# Mutating a minibinder against Sinorhizobium fredii y4bD/y4pK

The starting design is a 64-residue minibinder with three helices, and the model cannot place it on its target with any confidence. That target is the uncharacterized protein y4bD/y4pK from Sinorhizobium fredii, or possibly one domain of it. Every structure here, and every gain, loss or tie, is a computed estimate rather than a measurement.

Target sequence: MRIEFEVTHPFHPWRGQRFVLSTRKQNWGEDRVMFYDADGRLRSLLASWTDVAAPDVFIQIAAGRSFVRPDDLATLAALIEQIERSHGG

Starting design: SSEERIAGIRELVRIVKASGGNGADELERRIAPLFVMAVLEDDEKYQEALDEAYNIVKAIRAAQ

Folding the sequences together gives this model.
Amino acid sequence: MRIEFEVTHPFHPWRGQRFVLSTRKQNWGEDRVMFYDADGRLRSLLASWTDVAAPDVFIQIAAGRSFVRPDDLATLAALIEQIERSHGG
Amino acid sequence: SSEERIAGIRELVRIVKASGGNGADELERRIAPLFVMAVLEDDEKYQEALDEAYNIVKAIRAAQ
């Protein structure tokens, strides 16, 4: 599956731009995303400078051991809608 | 040099901390253009030092 991320750091010149994740390096004390820029050069950013570390609401619901509730259904529906937009493109 | 700039920004943060937060607003405002320059120069270490400084200074301001 193709994974994309958006640069979210408030000062970064690439803020708001989206890239395709090539590799994510999660070492002791380090979390980086690797990707190729528009020129084909390999680049890296700290994951905290992107939305790649944003919580996956669906996985969080499952990890929380919640059975389905009205609030959970709304959250799940929003996630499904997001997935359908990705495939409908 | 990159090392000198990193040491410089870290020293400024230390001075702001030692003064009880005096100058935190000014330092915070100065970090954004420095970060842009660090990206343009492809200086990843300086980018990271500036991000760290920003987070520290922001926390100092929030405590005021």
């Amino acid at each position: 599956m193709r994974i994309e991320f958006e640069v979210t750091h408030p000062f970064h010149p690439w803020r708001g731009q989206r890239f395709v994740l090539s590799t994510r390096k999660q070492n002791w004390g380090e979390d980086r995303v690797m990707f190729y820029d528009a020129d084909g050069r390999l680049r890296s950013l700290l994951a905290s400078w992107t939305d790649v570390a944003a919580p996956d609401v669906f996985i969080q619901i499952a990890a929380g051991r919640s059975f389905v509730r009205p609030d959970d259904l709304a959250t799940l529906a929003a996630l499904i809608e997001q997935i359908e937009r990705s495939h409908g493109g | 040099s990159s090392e000198e700039r990193i040491a410089g920004i870290r020293e400024l943060v230390r001075i702001v901390k030692a003064s009880g937060g005096n100058g935190a607003d000014e330092l915070e405002r100065r970090i954004a253009p420095l970060f842009v320059m660090a990206v343009l120069e492809d200086d990843e270490k300086y980018q990271e030092a500036l991000d760290e400084a920003y987070n520290i200074v922001k926390a100092i301001r929030a405590a005021q």

Mutations are always in the binder. Each variant is built on the current lead, meaning the best design so far, and is compared with it.

## Y54W

With Y54W, binding to the target rises, per the model. The binder now takes up a defined position, with W54 on helix 3 lying against the target's loop residues H9, P10 and F11. An indole offers more flat surface than a tyrosine ring, which plausibly suits this row of three cyclic side chains. The variant becomes the current lead.

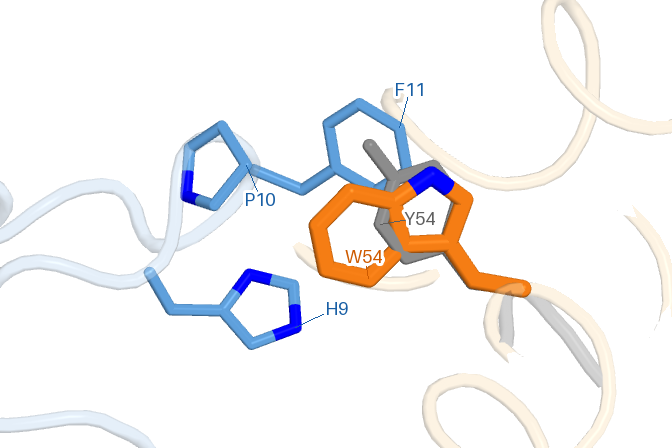
Y54W beside target H9, P10 and F11, with the old side chain in gray, the new one in orange and target residues in blue. Each close-up shows one of several predicted models, with close polar atoms joined by dashes; some don't hold up in repeat predictions, and the text doesn't count them.

## V36P

Predicted binding with V36P holds. Valine and proline at this helix 2 position both touch target P13, but the binder shifts. Its E44 gains a salt bridge with target K25, W54 a hydrogen bond to target H9, and Q64 a backbone hydrogen bond with target S86, while I31 loses target F11. The rearrangement brings no clear net benefit, so the current lead keeps valine.

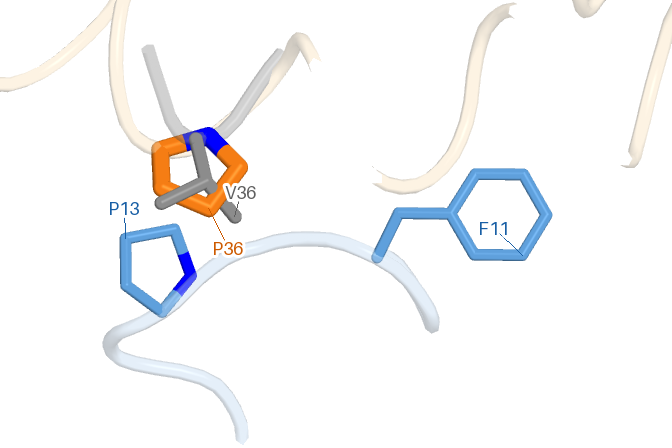
V36P with target F11 and P13.

## K17E, E48Q and W54Y

This variant combines K17E, E48Q and W54Y, and the computed verdict is that it destabilizes binding. The binder no longer has a reliable placement. K17 on helix 1 has no lasting target contact to lose, whereas E48 on helix 3 forms a salt bridge with target R32 and touches L46, albeit near the like-charged target E30.

Glutamine would remove both the attraction and the repulsion, and W54Y takes the indole away from target H9, P10 and F11. That reversal is a natural suspect, but the three effects cannot be separated. None is carried forward.

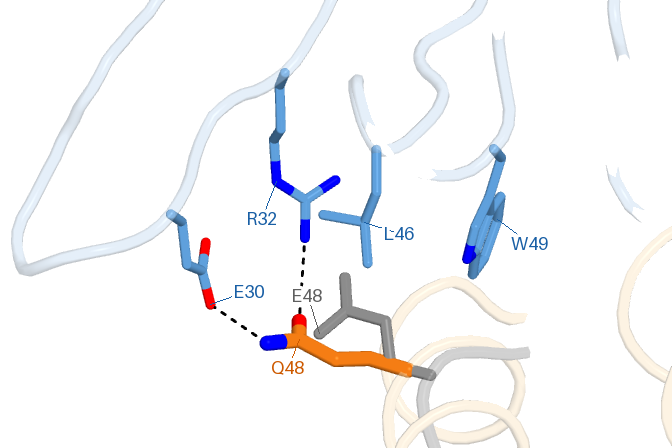
E48Q with target E30, R32, L46 and W49.

## D51V

If D51V is introduced, binding is predicted to suffer. D51 on helix 3 hydrogen-bonds to target H9 and W49 and also rests against the W49 side chain. With valine, the model finds no convincing arrangement. The likely reason is that a carboxylate can accept hydrogen bonds from histidine and tryptophan, tying a target loop and helix to one binder residue, while valine's side chain cannot. D51 stays.

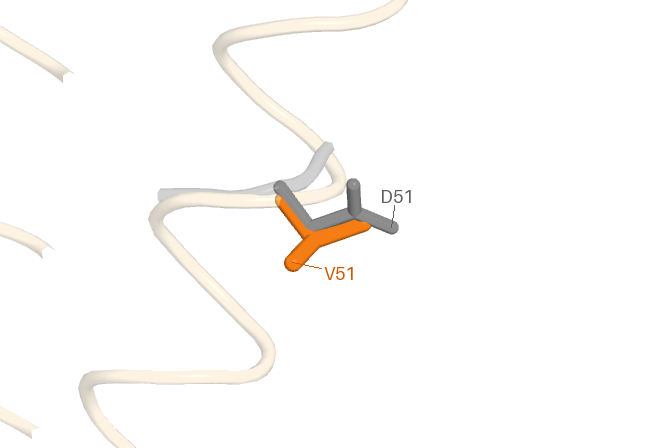
D51V, with no target residue near enough to draw.

## F35W

Trying F35W makes modelled binding drop. F35 on helix 2 nestles among target H9, F11, H12 and W49, and the placement becomes uncertain once it is tryptophan. A phenyl ring probably fills this space already, so the larger indole may not fit without pushing the partners apart. The current lead keeps F35.

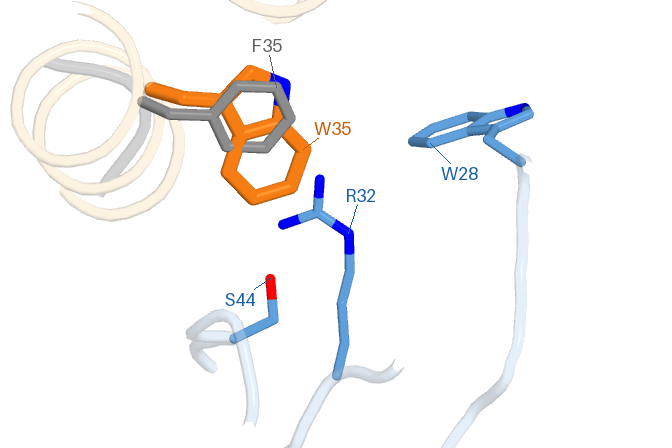
F35W with target W28, R32 and S44.

## N22D

Binding with N22D is expected to stay about level. N22 sits in a binder loop and has no steady partner on the target, which would fit a tolerance for added charge. The tie deserves some caution, however, because the model cannot dock the aspartate variant confidently. It is not adopted.

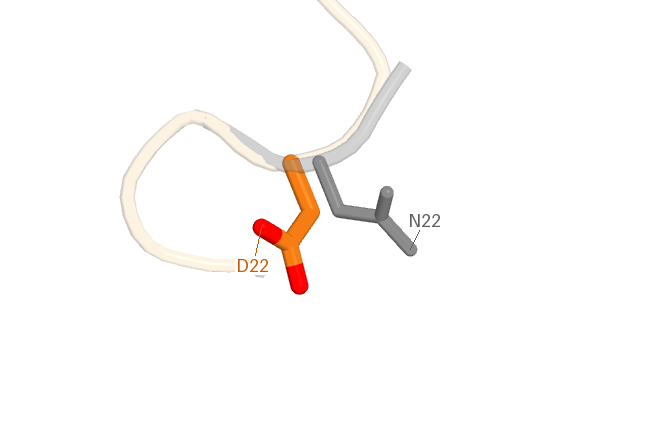
N22D, with no target residue within drawing range.

## S1Q, R5Y and P33M

For the variant carrying S1Q, R5Y and P33M, the predicted verdict is weaker binding. S1 is at the N-terminus, R5 in helix 1 and P33 in helix 2. None makes a persistent target contact, yet changing them together leaves the binder without a dependable position. The contacts do not explain this, and all three mutations are dropped.

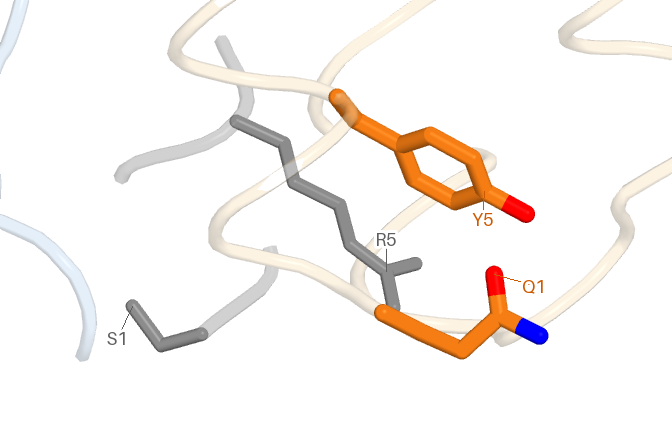
R5Y and S1Q, with no target residue close enough to show.

## K17E, P33V and V36P

If K17E, P33V and V36P go in together, the prediction is a large improvement in binding. Positions 17 and 33 have no steady target contact before or after, and position 36 touches target P13 as either valine or proline. The binder shifts, and its E48 gains a contact with target W49.

V36P alone is neutral on the same background, so the gain appears to need at least one of the other mutations. Moving the proline from 33 to 36 may change how helix 2 bends against the target loop, and the charge reversal at 17 could also contribute. Neither idea is tested in isolation. All three mutations pass into the current lead.

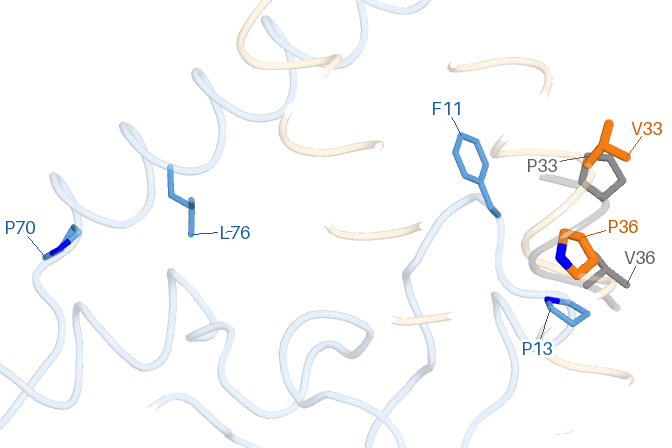
V36P and P33V with target F11, P13, P70 and L76.

## L40Y

With L40Y, binding rises slightly, per the model. Leucine at this helix 2 position makes no lasting contact, while tyrosine reaches target P13. Aromatic rings often sit well against proline, which may account for the small gain. Y40 is carried forward.

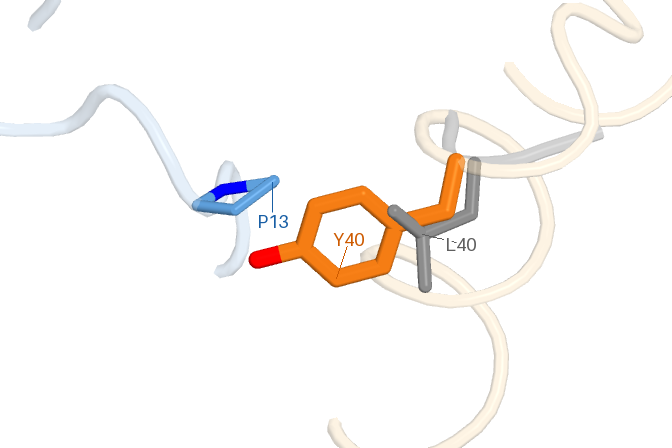
L40Y with target P13.

## P36A

Computed binding with P36A worsens. Alanine still touches target P13, as proline does, so no lost partner explains the drop. A subtle change in the shape of helix 2 is possible but unproven. The current lead retains P36.

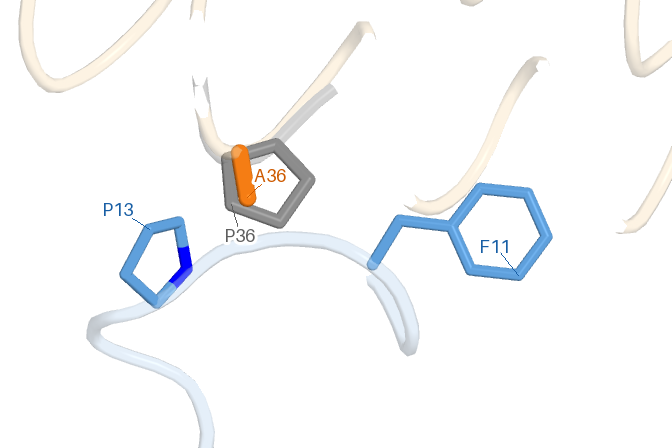
P36A with target F11 and P13.

## W54I

The next change is W54I, and the model judges it strongly destabilizing for binding. Tryptophan spans target H9, P10 and F11, whereas isoleucine reaches only F11. Binder E48 also loses its contact with target W49. Taken with the tyrosine comparison, this suggests that position 54 needs the breadth of an indole, and that being hydrophobic or aromatic is not enough. W54 stays.

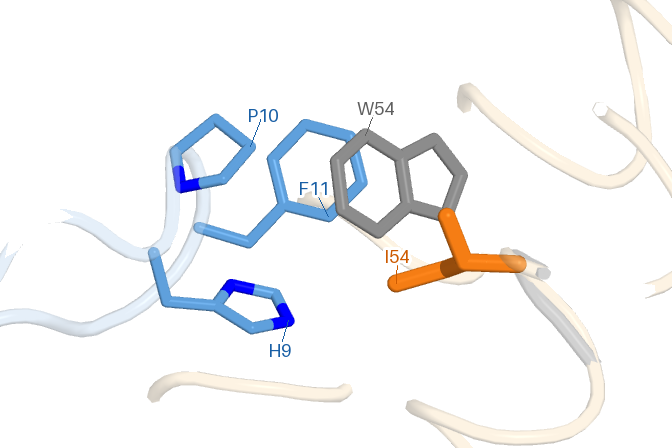
W54I with target H9, P10 and F11.

## V39L

If V39L is introduced, expected binding is severely impaired. V39 on helix 2 fits against target H12 and P13, and the leucine variant has no trustworthy docking. Leucine is only one carbon larger, but it branches farther from the backbone and reaches farther out. It may crowd a spot where the helix runs close to the target loop. V39 is kept.

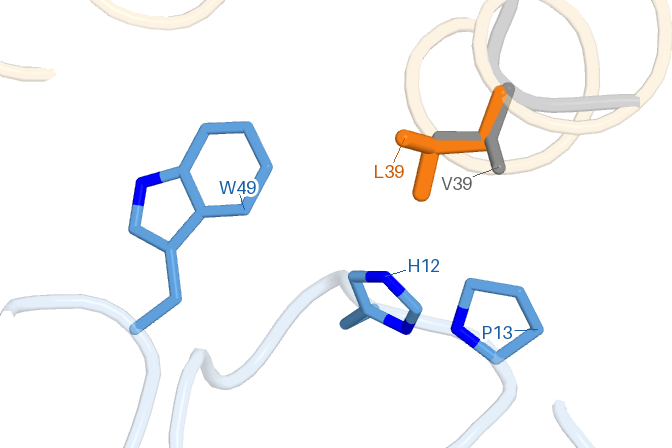
V39L with target H12, P13 and W49.

## E28I

Trying E28I sends modelled binding sharply down. E28 on helix 2 lies against target F11, so a hydrophobic replacement might look attractive, yet the binder loses its defined placement. Glutamate can offer its methylene groups to a ring while keeping its charged tip in water. Isoleucine has no polar end and is bulky next to the backbone, and either feature could be the problem. The mutation is discarded.

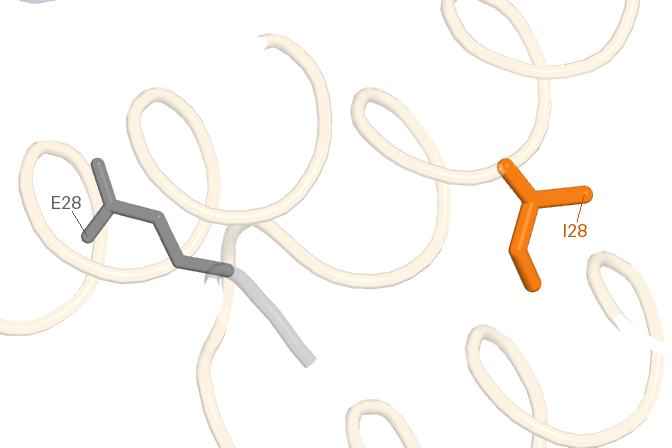
E28I, with no target residue near enough to include.

## E28H

Predicted binding with E28H holds steady. Histidine keeps the contact with target F11, while binder E48 comes close to the like-charged target E30. Since glutamate and histidine both work where isoleucine fails, the negative charge seems dispensable, and polarity or a lack of branching near the backbone may matter more. The current lead keeps E28.

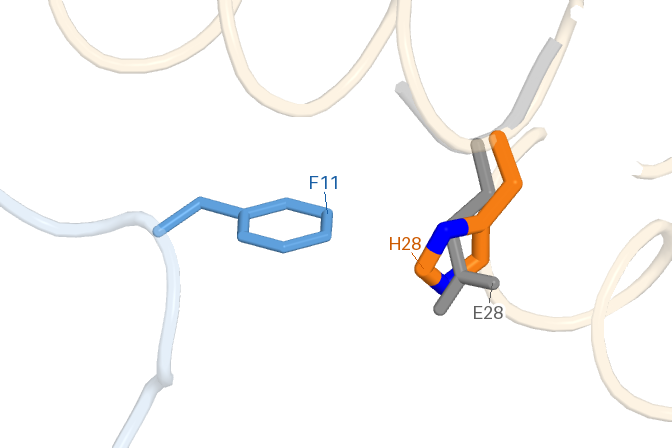
E28H with target F11.

## P36Y

For P36Y, the computed verdict is a loss of binding strength. Tyrosine maintains the contact with target P13, but other pairings change. Binder D42 loses its salt bridge with target R43, E44 gains one with target R32, and E48 picks up target L46. The large ring may force a less favorable seating, although these contacts alone do not establish that. P36 remains.

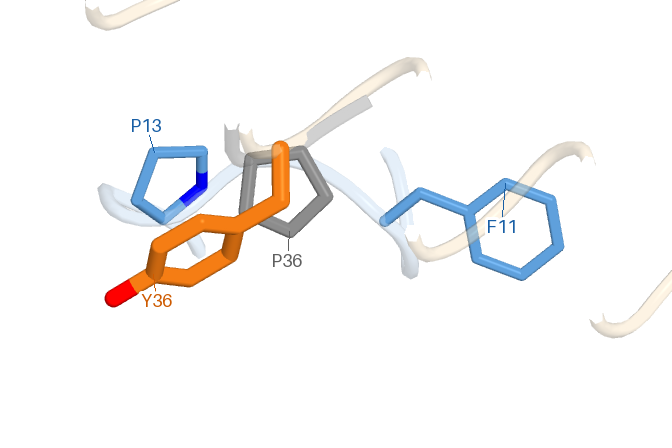
P36Y with target F11 and P13.

## Y40K

If Y40K is introduced, the model expects essentially no change in binding. Lysine has no steady target contact, so the tyrosine's contact with target P13 goes, as does that of binder P36. Once again D42 loses target R43, while E44 pairs with target R32 and E48 touches target L46.

The Y40 contact therefore looks optional. The same exchange of salt bridges also occurs with P36Y, so it is unlikely to explain that variant's decline by itself. The current lead keeps Y40.

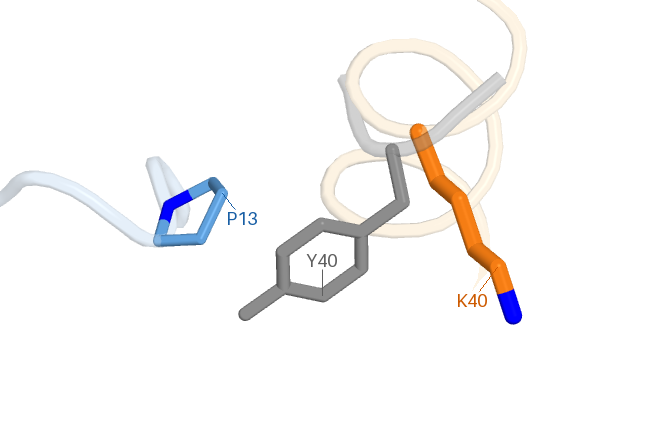
Y40K with target P13.

## I15E

With I15E, binding goes up, according to the model. Neither residue at this helix 1 position has a persistent target contact, and no contacts change elsewhere, so the interface offers no explanation. An indirect effect on the helical bundle or its overall charge is conceivable. E15 joins the current lead.

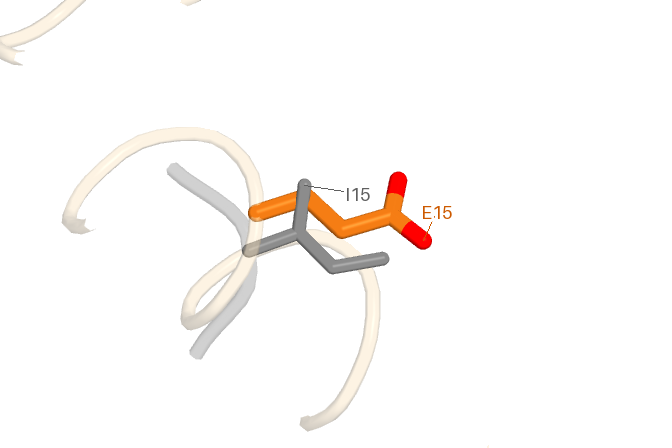
I15E, with no target residue close enough to draw.

## P36T

Modelled binding with P36T stays about the same. Threonine trades proline's contact with target P13 for a hydrogen bond to the backbone of target F11, while binder E28 loses touch with F11. A small hydroxyl-bearing side chain seems able to engage this loop in another way, with gains and losses roughly cancelling. It is not carried forward.

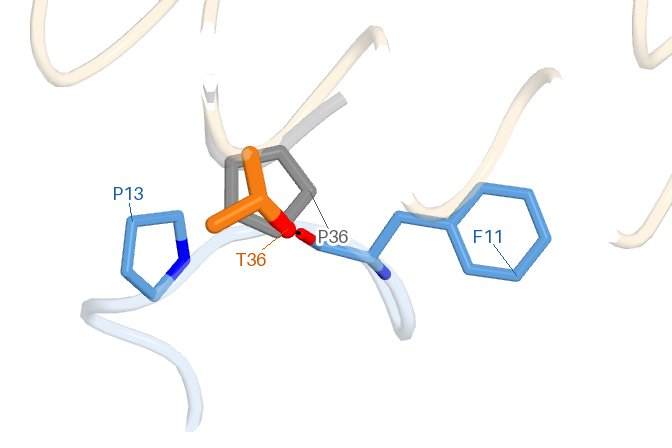
P36T with target F11 and P13.

## P36A on the E15 background

The change here is P36A again, now with E15 present, and the predicted verdict is neutral. Alanine keeps the contact with target P13, and binder E28 again loses target F11. The same mutation is unfavorable with I15, so proline's advantage over alanine apparently depends on the rest of the binder. The current lead is unchanged.

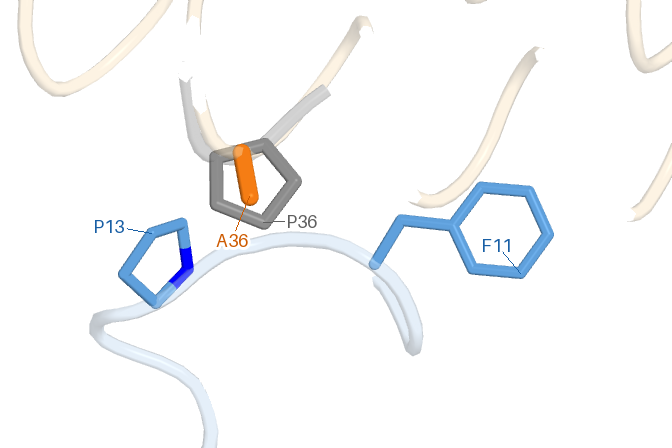
P36A shown alongside target F11 and P13.

## The final design and what the target wants

The best design overall carries I15E, K17E, P33V, V36P, L40Y and Y54W. It is predicted to bind far better than the start, with moderate confidence in the modelled interface.

Final design: SSEERIAGIRELVREVEASGGNGADELERRIAVLFPMAVYEDDEKYQEALDEAWNIVKAIRAAQ

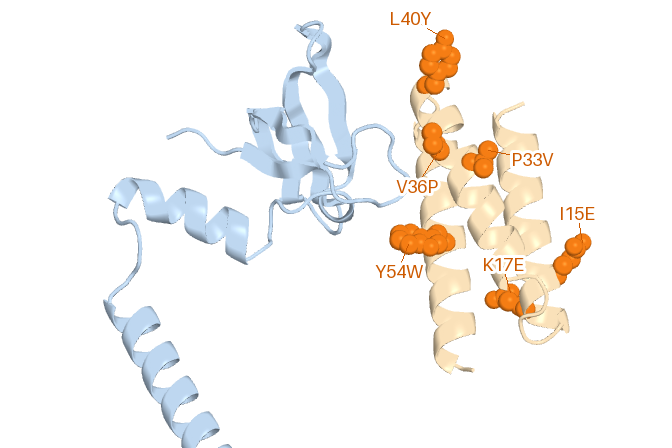
The final complex, with the target in pale blue, the binder in pale orange and side chains that differ from the start as orange spheres.

The predictions favor a binder that covers the target's H9 to P13 loop and the adjacent W49 using helices 2 and 3. On helix 3, they favor tryptophan at 54 to span target H9, P10 and F11, and aspartate at 51 to hydrogen-bond to target H9 and W49. On helix 2, they favor phenylalanine at 35 among the target's rings, a compact valine at 39 against target H12 and P13, and glutamate or histidine at 28 near target F11.

Binder I31 and A32 add contact with target F11, and Q47 and E48 with target W49. Salt bridges join binder E48 to target R32 and binder D42 to target R43, though none of these supporting residues is mutated on its own. Position 36 accepts proline, threonine or, depending on background, alanine, and position 40 accepts tyrosine or lysine. E15 and the combination of E17, V33 and P36 are worth keeping, although their predicted benefit seems largely indirect.

The predictions argue against extra bulk at 35, 36 or 39, a smaller side chain at 54, and branched hydrophobic residues in place of the polar ones at 28 and 51.